Interface mutations in a nanobody designed against an ASCH domain-containing protein

The target is an ASCH domain-containing protein from Bacillota, or possibly one domain of it. The site combines strands and loops with a few helical residues, and presents glutamates beside aliphatic and polar side chains.

Target sequence: MIIIKVNEVPNSKESLKARVRRAWRMNVDRLYNQEELAAVYRGEILEVYKIISYKKDEQRPDRVAFELEEISSQLKGKKIIYKTANPATILDVTDLVFV

Starting nanobody (VHH) sequence: QVQLQESGGGLVQPGGSLRLSCAASGFTLIDYRMSWVRQAPEKGLEWVSTIIGKGGITYYKDSVKGRFTVSRDNAKNTLYLQMNSLKPEDAAQYYCARAKSNRLFATEGTIDLRGQGTQVTVSS

Predicted starting complex, target first:
């Protein structure tokens, strides 16, 4: 699971998806087995996406962009312990710690 | 050997309910990422729902959220799909599928085991 931390909650699902899908500094060698992405605000999971694909960001070629599809998960609305300052991280979803 | 066997399909009216079961043998369900997938006539395989991990983390295709519930009984080694508020577009052959070890969403290329399927028909 990729976790993307946002500093503010966008005013629509479309704006949230547009915010989280691109320009992330990540090691591409660790992305091949990542199939879901969660957008998180203040520890709350706002949305979970299926990762369709990833590529170099067109505007920031040293960064990653994703093609995302919205899915539903019981994770949405749950609060997690998010201990890193890094806004883009990778973890196993089964290792999530809930408040 | 290692197998999956689906049951519980049938004919229902729109708005009706069905509960599908998937009995696993030769392996332990909780150790795997398990999915429900479906195939309508002349269509490709469509992912519906996944359950993973000891805590039973669930994922759903958006169009079935709030209507379908995936669950498992670890003591019976059985996967379930509770389907409520069934629509004509839900009619399909339903399969339970074991995903390859690192895959969450079961597709044709990511399934390492599936059963024979069970037919769900929705008609007025």
């Amino acid at each position: 699971m990729i976790i993307i931390k946002v500093n503010e909650v966008p005013n629509s699902k479309e704006s949230l998806k547009a915010r989280v899908r691109r320009a992330w500094r990540m090691n591409v060698d660790r992305l091949y087995n990542q199939e879901e992405l969660a957008a998180v605000y203040r520890g709350e999971i706002l949305e979970v996406y299926k990762i369709i694909s990833y590529k170099k960001d067109e505007q920031r070629p040293d960064r990653v962009a994703f093609e995302l599809e919205e899915i539903s998960s019981q994770l949405k609305g749950k609060k997690i312990i998010y201990k890193t300052a890094n806004p883009a991280t990778i973890l196993d979803v089964t290792d999530l710690v809930f408040v | 050997q290692v197998q999956l066997q689906e049951s519980g399909g049938g004919l229902v009216q729109p708005g009706g309910s069905l509960r599908l079961s998937c009995a696993a043998s030769g392996f332990t369900l909780i150790d795997y990422r398990m999915s429900w997938v479906r195939q309508a006539p002349e269509k490709g395989l469509e992912w519906v729902s996944t359950i993973i991990g000891k805590g039973g983390i669930t994922y759903y295709k958006d169009s079935v959220k709030g209507r379908f519930t995936v669950s498992r009984d670890n003591a019976k080694n059985t996967l379930y799909l509770q389907m409520n508020s069934l629509k004509p577009e839900d009619a399909a052959q339903y399969y339970c599928a074991r995903a390859k070890s690192n895959r969450l969403f079961a597709t044709e290329g990511t399934i390492d085991l599936r059963g024979q399927g069970t037919q769900v028909t929705v008609s007025s």

Residues are numbered sequentially along each chain, not by an antibody scheme. All structures and outcomes here are computed predictions, and none has been measured. Initially, the binder's CDR2 and neighbouring framework lie along target Glu70 to Leu75, while CDR3 meets target Glu35, Glu36, Lys50 and Ile71. Each design mutates the working design, the best binder so far, and is compared with it.

1. Arg33 to Asn (CDR1) is paired with Thr58 to His (CDR2). Arg33 grazes target Asp92, and Thr58 hydrogen-bonds to target Ser73 and Gln74. So edited, the binder is predicted to bind more strongly. Asn33 has no stable contact, His58 both bonds to and rests against target Gln74, and binder Tyr59 gains contacts with target Glu36 and Ile71. CDR2 may sit more closely, though neither mutation can be credited alone. Both carry forward.

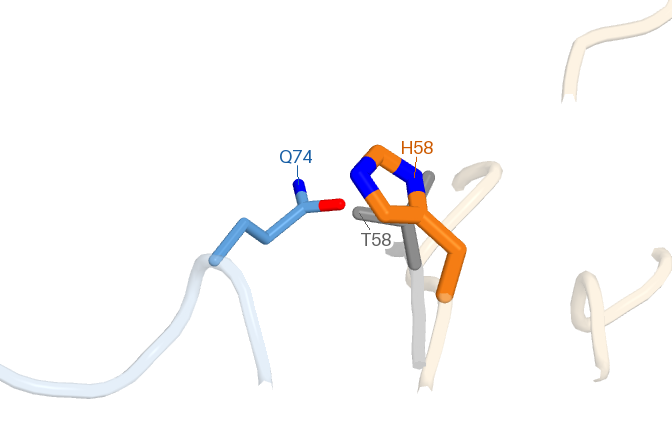
Thr58 to His beside target Gln74, with the old side chain gray, the new one orange and target residues blue. Throughout, dashed lines are the polar contacts of just the one model drawn; the description keeps to bonds found in a majority of the models.

2. His58 to Ala accompanies Arg103 to Ser (CDR3). His58 engages target Gln74, and Arg103 forms a salt bridge with target Glu35. This mutant should bind far less avidly than the working design. No reliable pose emerges, perhaps because ring packing and a charge pair are removed together.

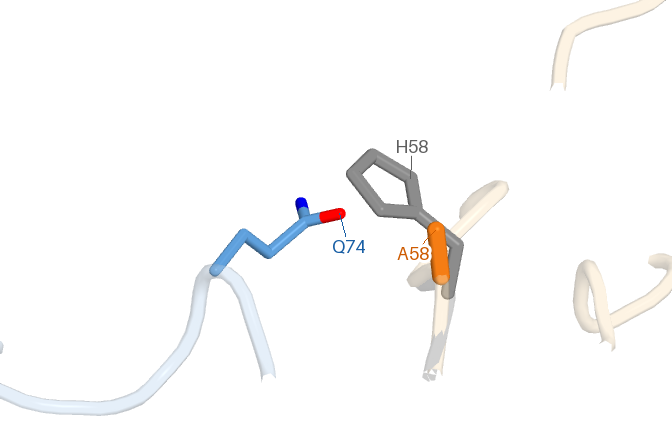
His58 to Ala, overlaid on the earlier pose beside target Gln74.

3. Lys54 to Glu and Tyr59 to Phe (CDR2) join Thr107 to Ser (CDR3). Lys54 and Thr107 brush target Thr94 and Lys50, respectively; Tyr59 hydrogen-bonds to target Glu36 and lies against Val48, Ile71 and Ser73. Prediction places this variant far below the working design, with its position unresolved. Phenylalanine lacks the bonding hydroxyl, and an added carboxylate may be unwelcome at this acidic site.

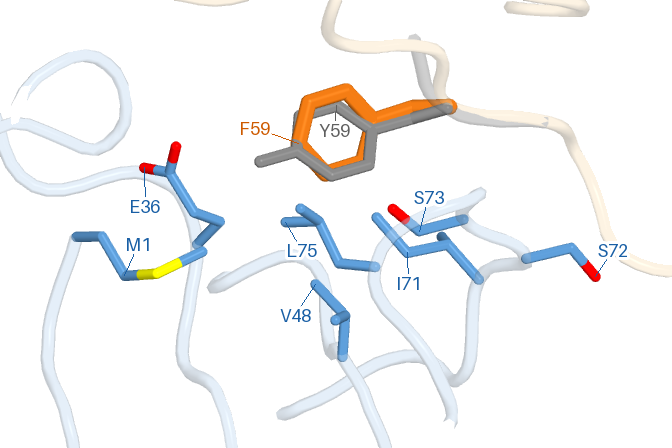
Tyr59 to Phe, overlaid near target Glu36, Val48 and Ile71.

4. Binder Asn33 to Arg comes with Gly56 to Ala (CDR2). Asn33 has no regular partner, and Gly56 skims target Gln74. The computed verdict is neutral, and neither is kept. Arg33 forms a salt bridge with target Glu36, and Ala56 has a backbone hydrogen bond with target Gln74. These added contacts bring no evident advantage.

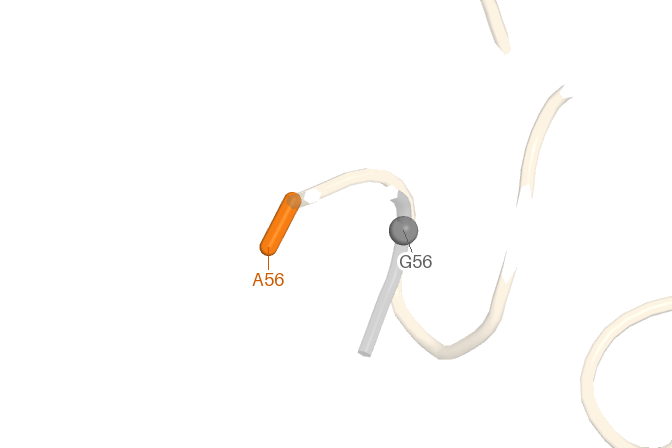
Gly56 to Ala, with no target residue near enough to draw.

5. His58 to Phe and Tyr59 to Lys replace the hydrogen-bonding partners of target Gln74 and Glu36, respectively. The variant is entered as a severely impaired binder in prediction, with no dependable placement. Phenylalanine cannot make side-chain hydrogen bonds, and lysine probably covers target Val48 and Ile71 poorly.

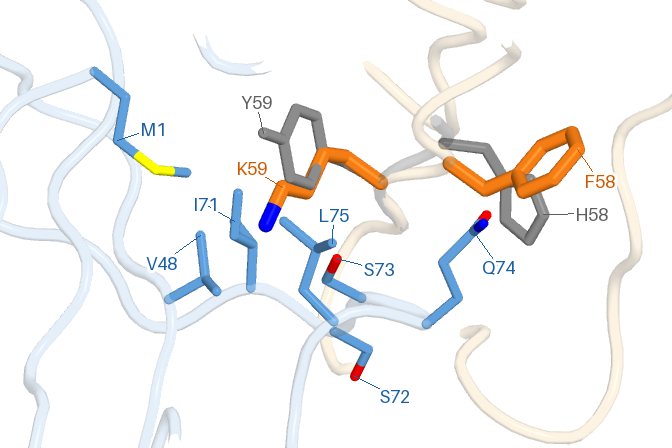
His58 to Phe and Tyr59 to Lys, overlaid near target Val48, Ile71 and Gln74.

6. Tyr59 to Ser is combined with Leu104 to Lys (CDR3). Tyr59 covers target Val48 and Ile71, while Leu104 lies against target Glu35 and Glu36. With these mutations, the binder is expected to bind much less strongly. The complex is uncertain; any attraction between lysine and the glutamates apparently cannot offset the lost packing.

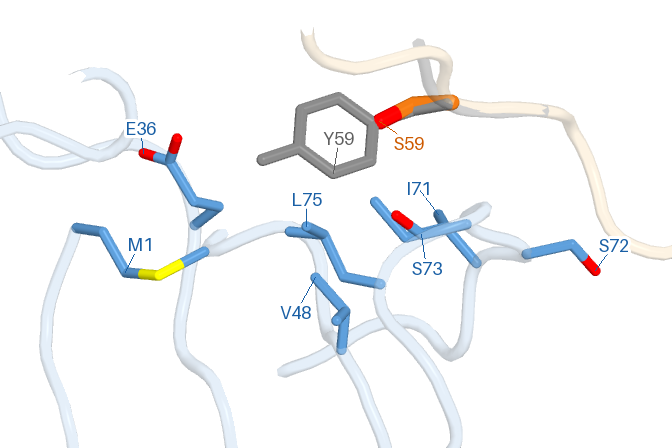
Tyr59 to Ser, overlaid near target Glu36, Val48 and Ile71.

7. His58 to Ser and Leu104 to Asn alter the residues facing target Gln74 and the Glu35–Glu36 pair. The mutant should bind far less avidly, and it cannot be placed reliably. Reducing packing in both loops at once may be responsible.

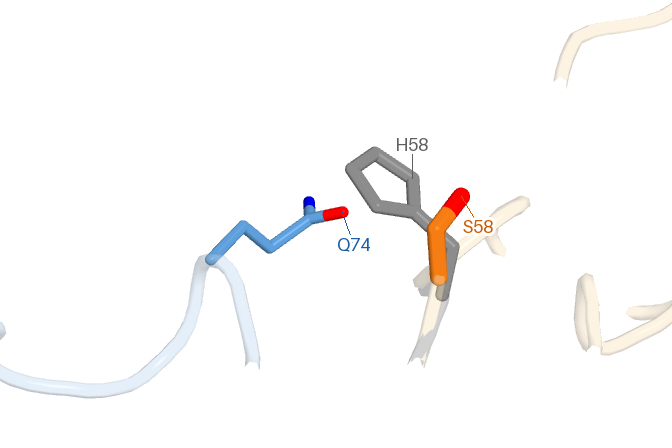
His58 to Ser, overlaid beside target Gln74.

8. Tyr59 to Trp and Arg103 to Ser change the partners of target Glu36 and Glu35, respectively. Modelling ranks the pair far below the working design, without a settled pose. The larger indole may fit poorly where tyrosine sits, and serine cannot preserve the salt bridge.

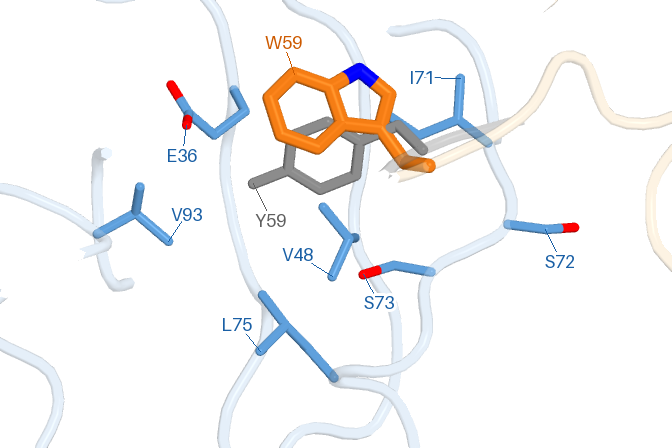
Tyr59 to Trp, overlaid near target Glu36, Val48, Ile71 and Val93.

9. Binder Asn33 to Arg accompanies Leu104 to Thr. Asn33 lacks a stable contact; Leu104 rests on target Glu35 and Glu36, with a backbone hydrogen bond to the former. The predicted verdict is a large gain. Arg33 pairs with target Glu36, and Thr104 sits against target Asn33 and Glu35. Binder Trp47 and Ile52 also reach target Lys50 and Val93, respectively. Threonine's compact, partly polar side chain may suit this acidic patch. The neutral result with Arg33 in design 4 points toward Thr104, but does not isolate it. Both mutations carry forward.

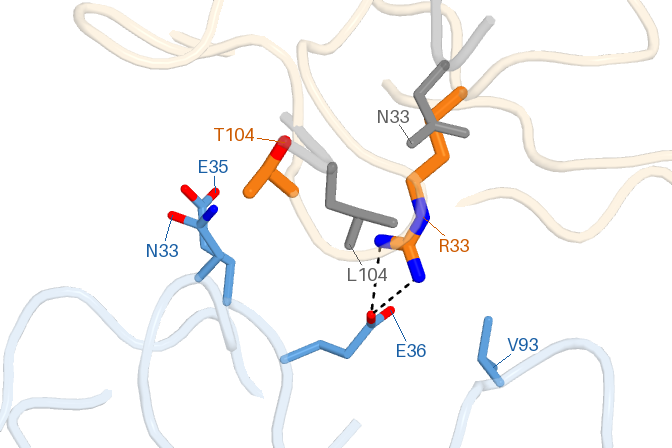
Leu104 to Thr and binder Asn33 to Arg, near target Asn33, Glu35, Glu36 and Val93.

10. Ile52 to His (CDR2) joins Arg103 to Thr. Ile52 contacts target Val93, while Arg103 now only skirts target Tyr32 to Glu36. This variant registers as a greatly impaired binder in the model, with no trustworthy pose. A polar ring plausibly matches valine less well than isoleucine does.

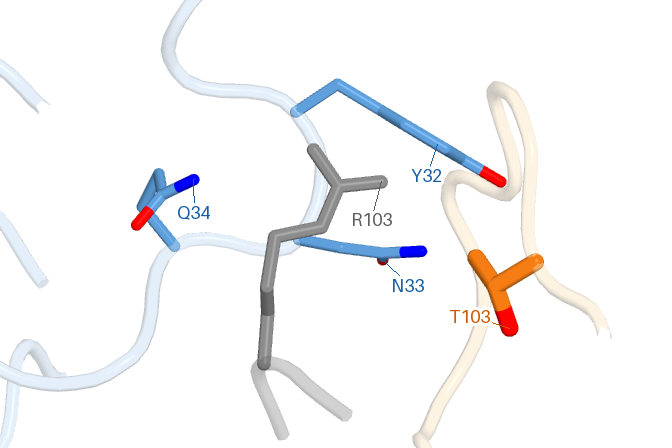
Arg103 to Thr, overlaid near target Tyr32, Asn33 and Gln34.

11. Ile52 to Met is paired with Phe105 to Leu (CDR3). Ile52 meets target Val93, and Phe105 spans target Glu35, Glu36, Lys50 and Ile71. If so mutated, the binder is predicted to bind far less strongly. Its placement is unresolved although both replacements are hydrophobic, suggesting that shape matters at one or both positions.

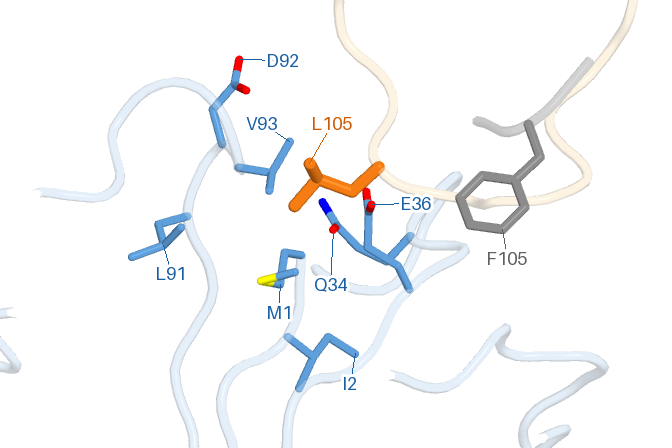
Phe105 to Leu, overlaid near target Met1, Gln34, Glu36 and Val93.

12. Ile57 to Leu (CDR2) comes with Arg103 to Gln. Ile57 rests on target Leu75 and Val93, and Arg103 lightly contacts the stretch around target Glu35. The mutant should bind much less avidly, and no convincing complex forms. Altered branching or lost positive charge could contribute.

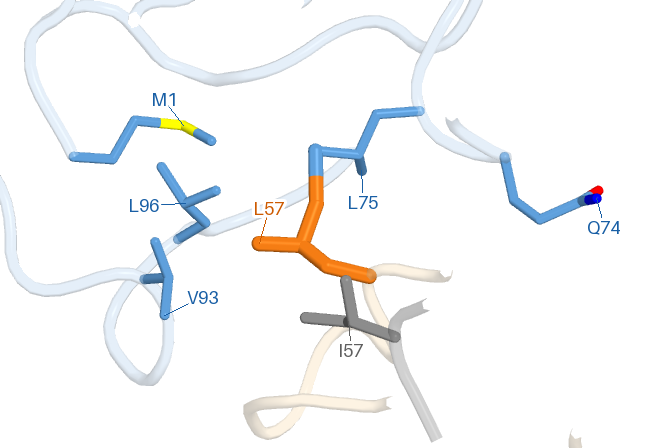
Ile57 to Leu near target Gln74, Leu75 and Val93.

13. Ser101 to Tyr and Arg103 to Pro change CDR3 residues with only glancing contacts around target Asn33. The calculation puts this design far below the working design and leaves its pose uncertain. Little direct contact is at stake, so added bulk or proline's restricted backbone may instead distort the loop.

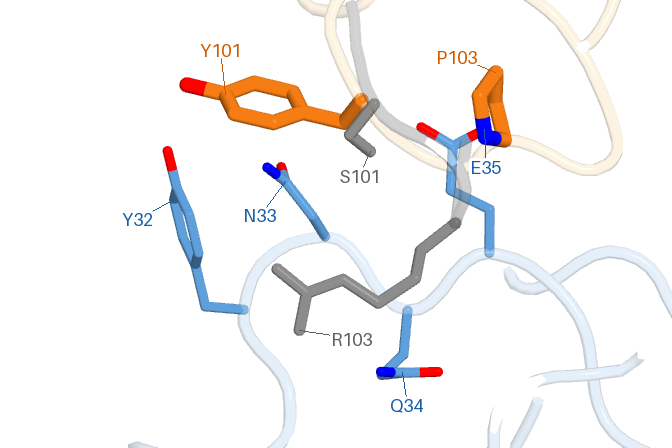
Ser101 to Tyr and Arg103 to Pro, overlaid near target Tyr32 to Glu35.

14. Arg33 to Lys, His58 to Thr and Asn102 to Gly (CDR3) are combined. Arg33 pairs with target Glu36, His58 bonds to target Ser73 and Gln74, and Asn102 grazes target Asp92. The modelled verdict is neutral, and the working design stands. The salt bridge and some packing disappear, but Thr58 preserves the hydrogen bonds. New contacts from binder Arg103 and Thr104 to target Glu35 may compensate.

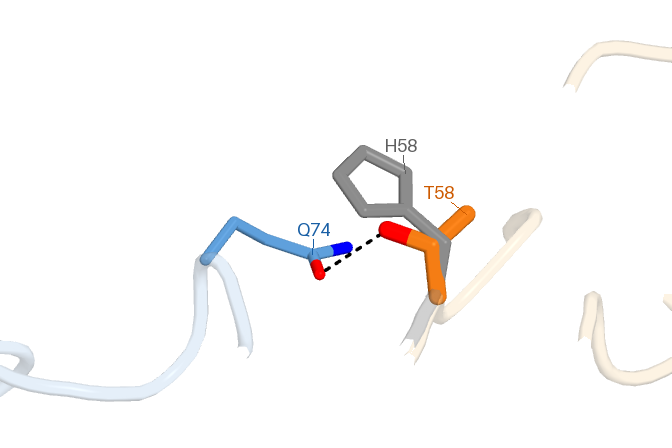
His58 to Thr beside target Gln74.

15. Arg33 to Tyr, Gly56 to Ala and His58 to Thr replace the salt-bridge partner of target Glu36 and residues hydrogen-bonded to target Gln74. The entry for this variant is a predicted severe impairment. The CDR2 hydrogen bonds persist, but Tyr33 only brushes target Asp92 and Val93. Binder Arg103 pairs with target Asp92, while Thr104 and Phe105 lose some contacts at target Asn33, Glu35 and Glu36. Since Ala56 and Thr58 each occur in neutral designs, the bulky tyrosine is the likelier cause, perhaps by displacing CDR3.

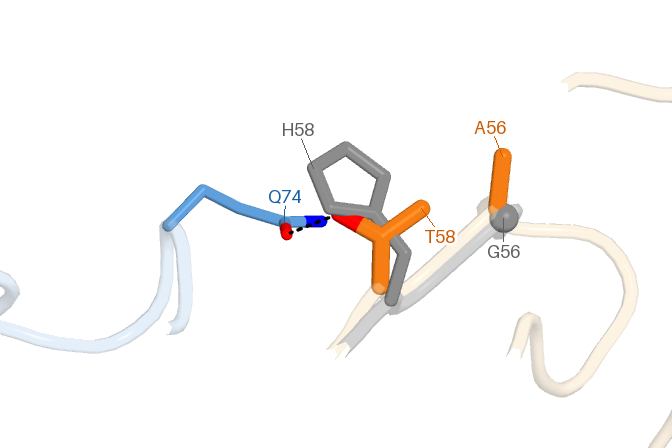
His58 to Thr and Gly56 to Ala beside target Gln74.

16. Ser101 to Asn, Asn102 to Leu and Phe105 to His all lie in CDR3. The first two residues skim target Asn33 and Asp92, whereas Phe105 packs broadly, reaching target Lys50 and Ile71. Thus edited, the binder is expected to bind far less strongly, and it adopts no reliable pose. Histidine may be too small and polar to replace the phenyl ring.

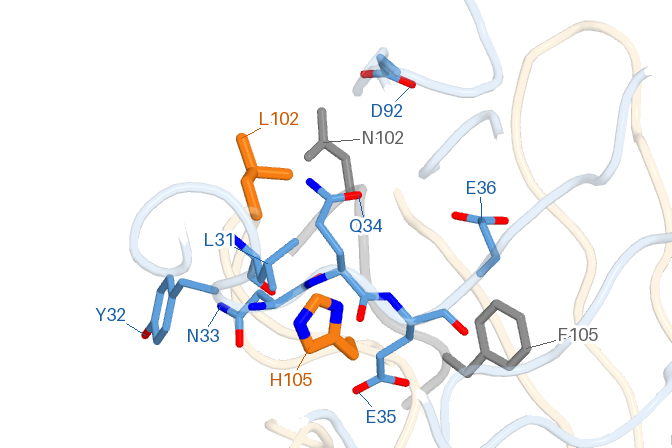
Phe105 to His and Asn102 to Leu, overlaid near target Asn33, Glu35, Glu36 and Asp92.

17. Ile57 to Leu accompanies Asn102 to His. Ile57 lies against target Leu75 and Val93, and Asn102 just reaches target Asp92. This mutant should bind less avidly than the working design. Leu57 keeps those partners and adds target Gln74, while His102 hydrogen-bonds to target Asp92. However, backbone hydrogen bonds linking binder Gly56 and His58 to target Gln74 and Ser73 are lost, as is Thr104 packing against target Asn33. Different branching at position 57 may shift the neighbouring backbone.

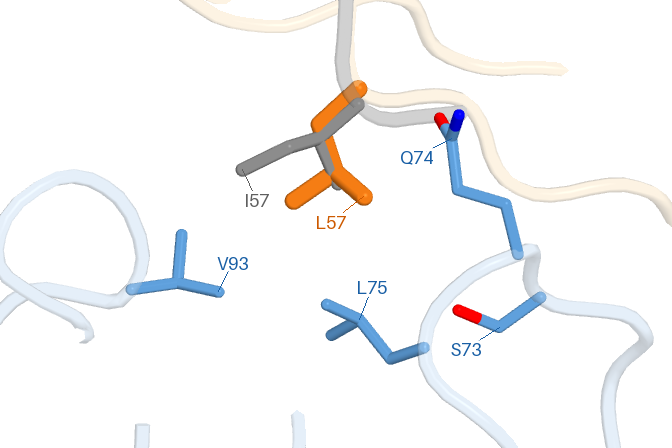
Ile57 to Leu near target Ser73, Gln74, Leu75 and Val93.

18. Arg33 to Leu and Tyr59 to Asn change residues that both engage target Glu36; Tyr59 also covers target Val48, Ile71, Ser73 and Leu75. Prediction places the variant far below the working design, with no well-defined complex. Loss of the tyrosine ring is a likely contributor.

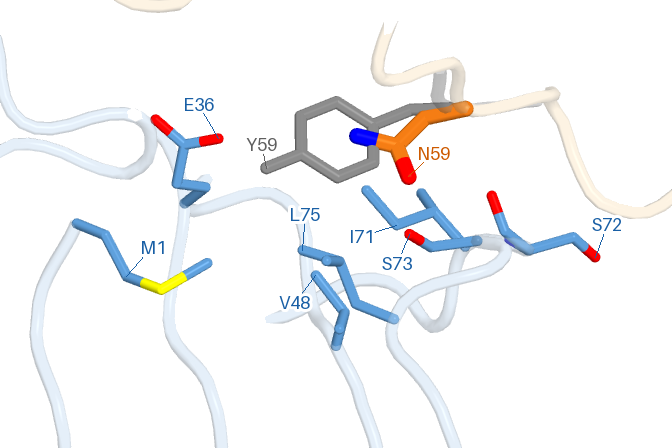
Tyr59 to Asn, overlaid near target Glu36, Val48, Ile71 and Leu75.

19. Arg33 to Asn, His58 to Thr and Gly109 to Ser (CDR3) are made together. Arg33 pairs with target Glu36, His58 bonds to target Ser73 and Gln74, and Gly109 has no lasting contact. The computed verdict is a gain, and all three are kept. Neither Asn33 nor Ser109 steadily touches the target, and Thr58 retains the hydrogen bonds. Binder Arg103 regains its salt bridge with target Glu35 and Lys54 settles against target Thr94, although Gly56, Tyr59 and Thr104 give up some contact. The loops may be subtly repositioned, but the contacts do not show which mutation is responsible.

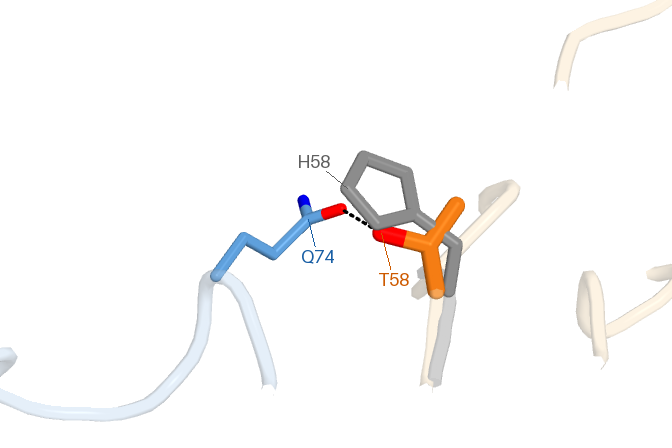
His58 to Thr beside target Gln74.

Design 19 is the best overall and is predicted to bind far better than the start. Its net mutations are Arg33 to Asn, Leu104 to Thr and Gly109 to Ser.

Final sequence: QVQLQESGGGLVQPGGSLRLSCAASGFTLIDYNMSWVRQAPEKGLEWVSTIIGKGGITYYKDSVKGRFTVSRDNAKNTLYLQMNSLKPEDAAQYYCARAKSNRTFATESTIDLRGQGTQVTVSS

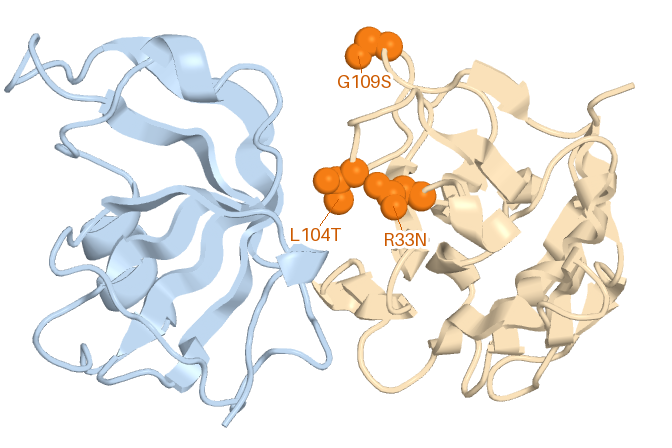
The whole final complex, with the target pale blue, the binder pale orange and side chains that differ from the start as orange spheres.

Against this target, the predictions favor an aromatic centre: binder Tyr59 bonding to target Glu36 while covering Val48 and Ile71, and binder Phe105 against target Glu35, Lys50 and Ile71. Alongside, they favor isoleucines at positions 52 and 57 facing target Val93, and positively charged Arg103 with small, polar Thr104 at the target's Glu35–Glu36 patch. Position 58 accepts threonine or histidine, either of which hydrogen-bonds to target Gln74. Framework residues Trp47, Tyr60, Lys61 and Asp62, never varied here, complete the interface along target Glu69 to Ser72.

Binder position 33 needs no salt bridge: asparagine, arginine and lysine all occur in well-ranked designs, whereas tyrosine and leucine occur only in poor ones. The predictions also disfavor every design that replaces Ile52, Ile57, Tyr59, Arg103 or Phe105, even conservatively, and those with alanine, serine or phenylalanine at 58, or lysine or asparagine at 104. Because mutations always come in combination, each of these single-position preferences remains an inference.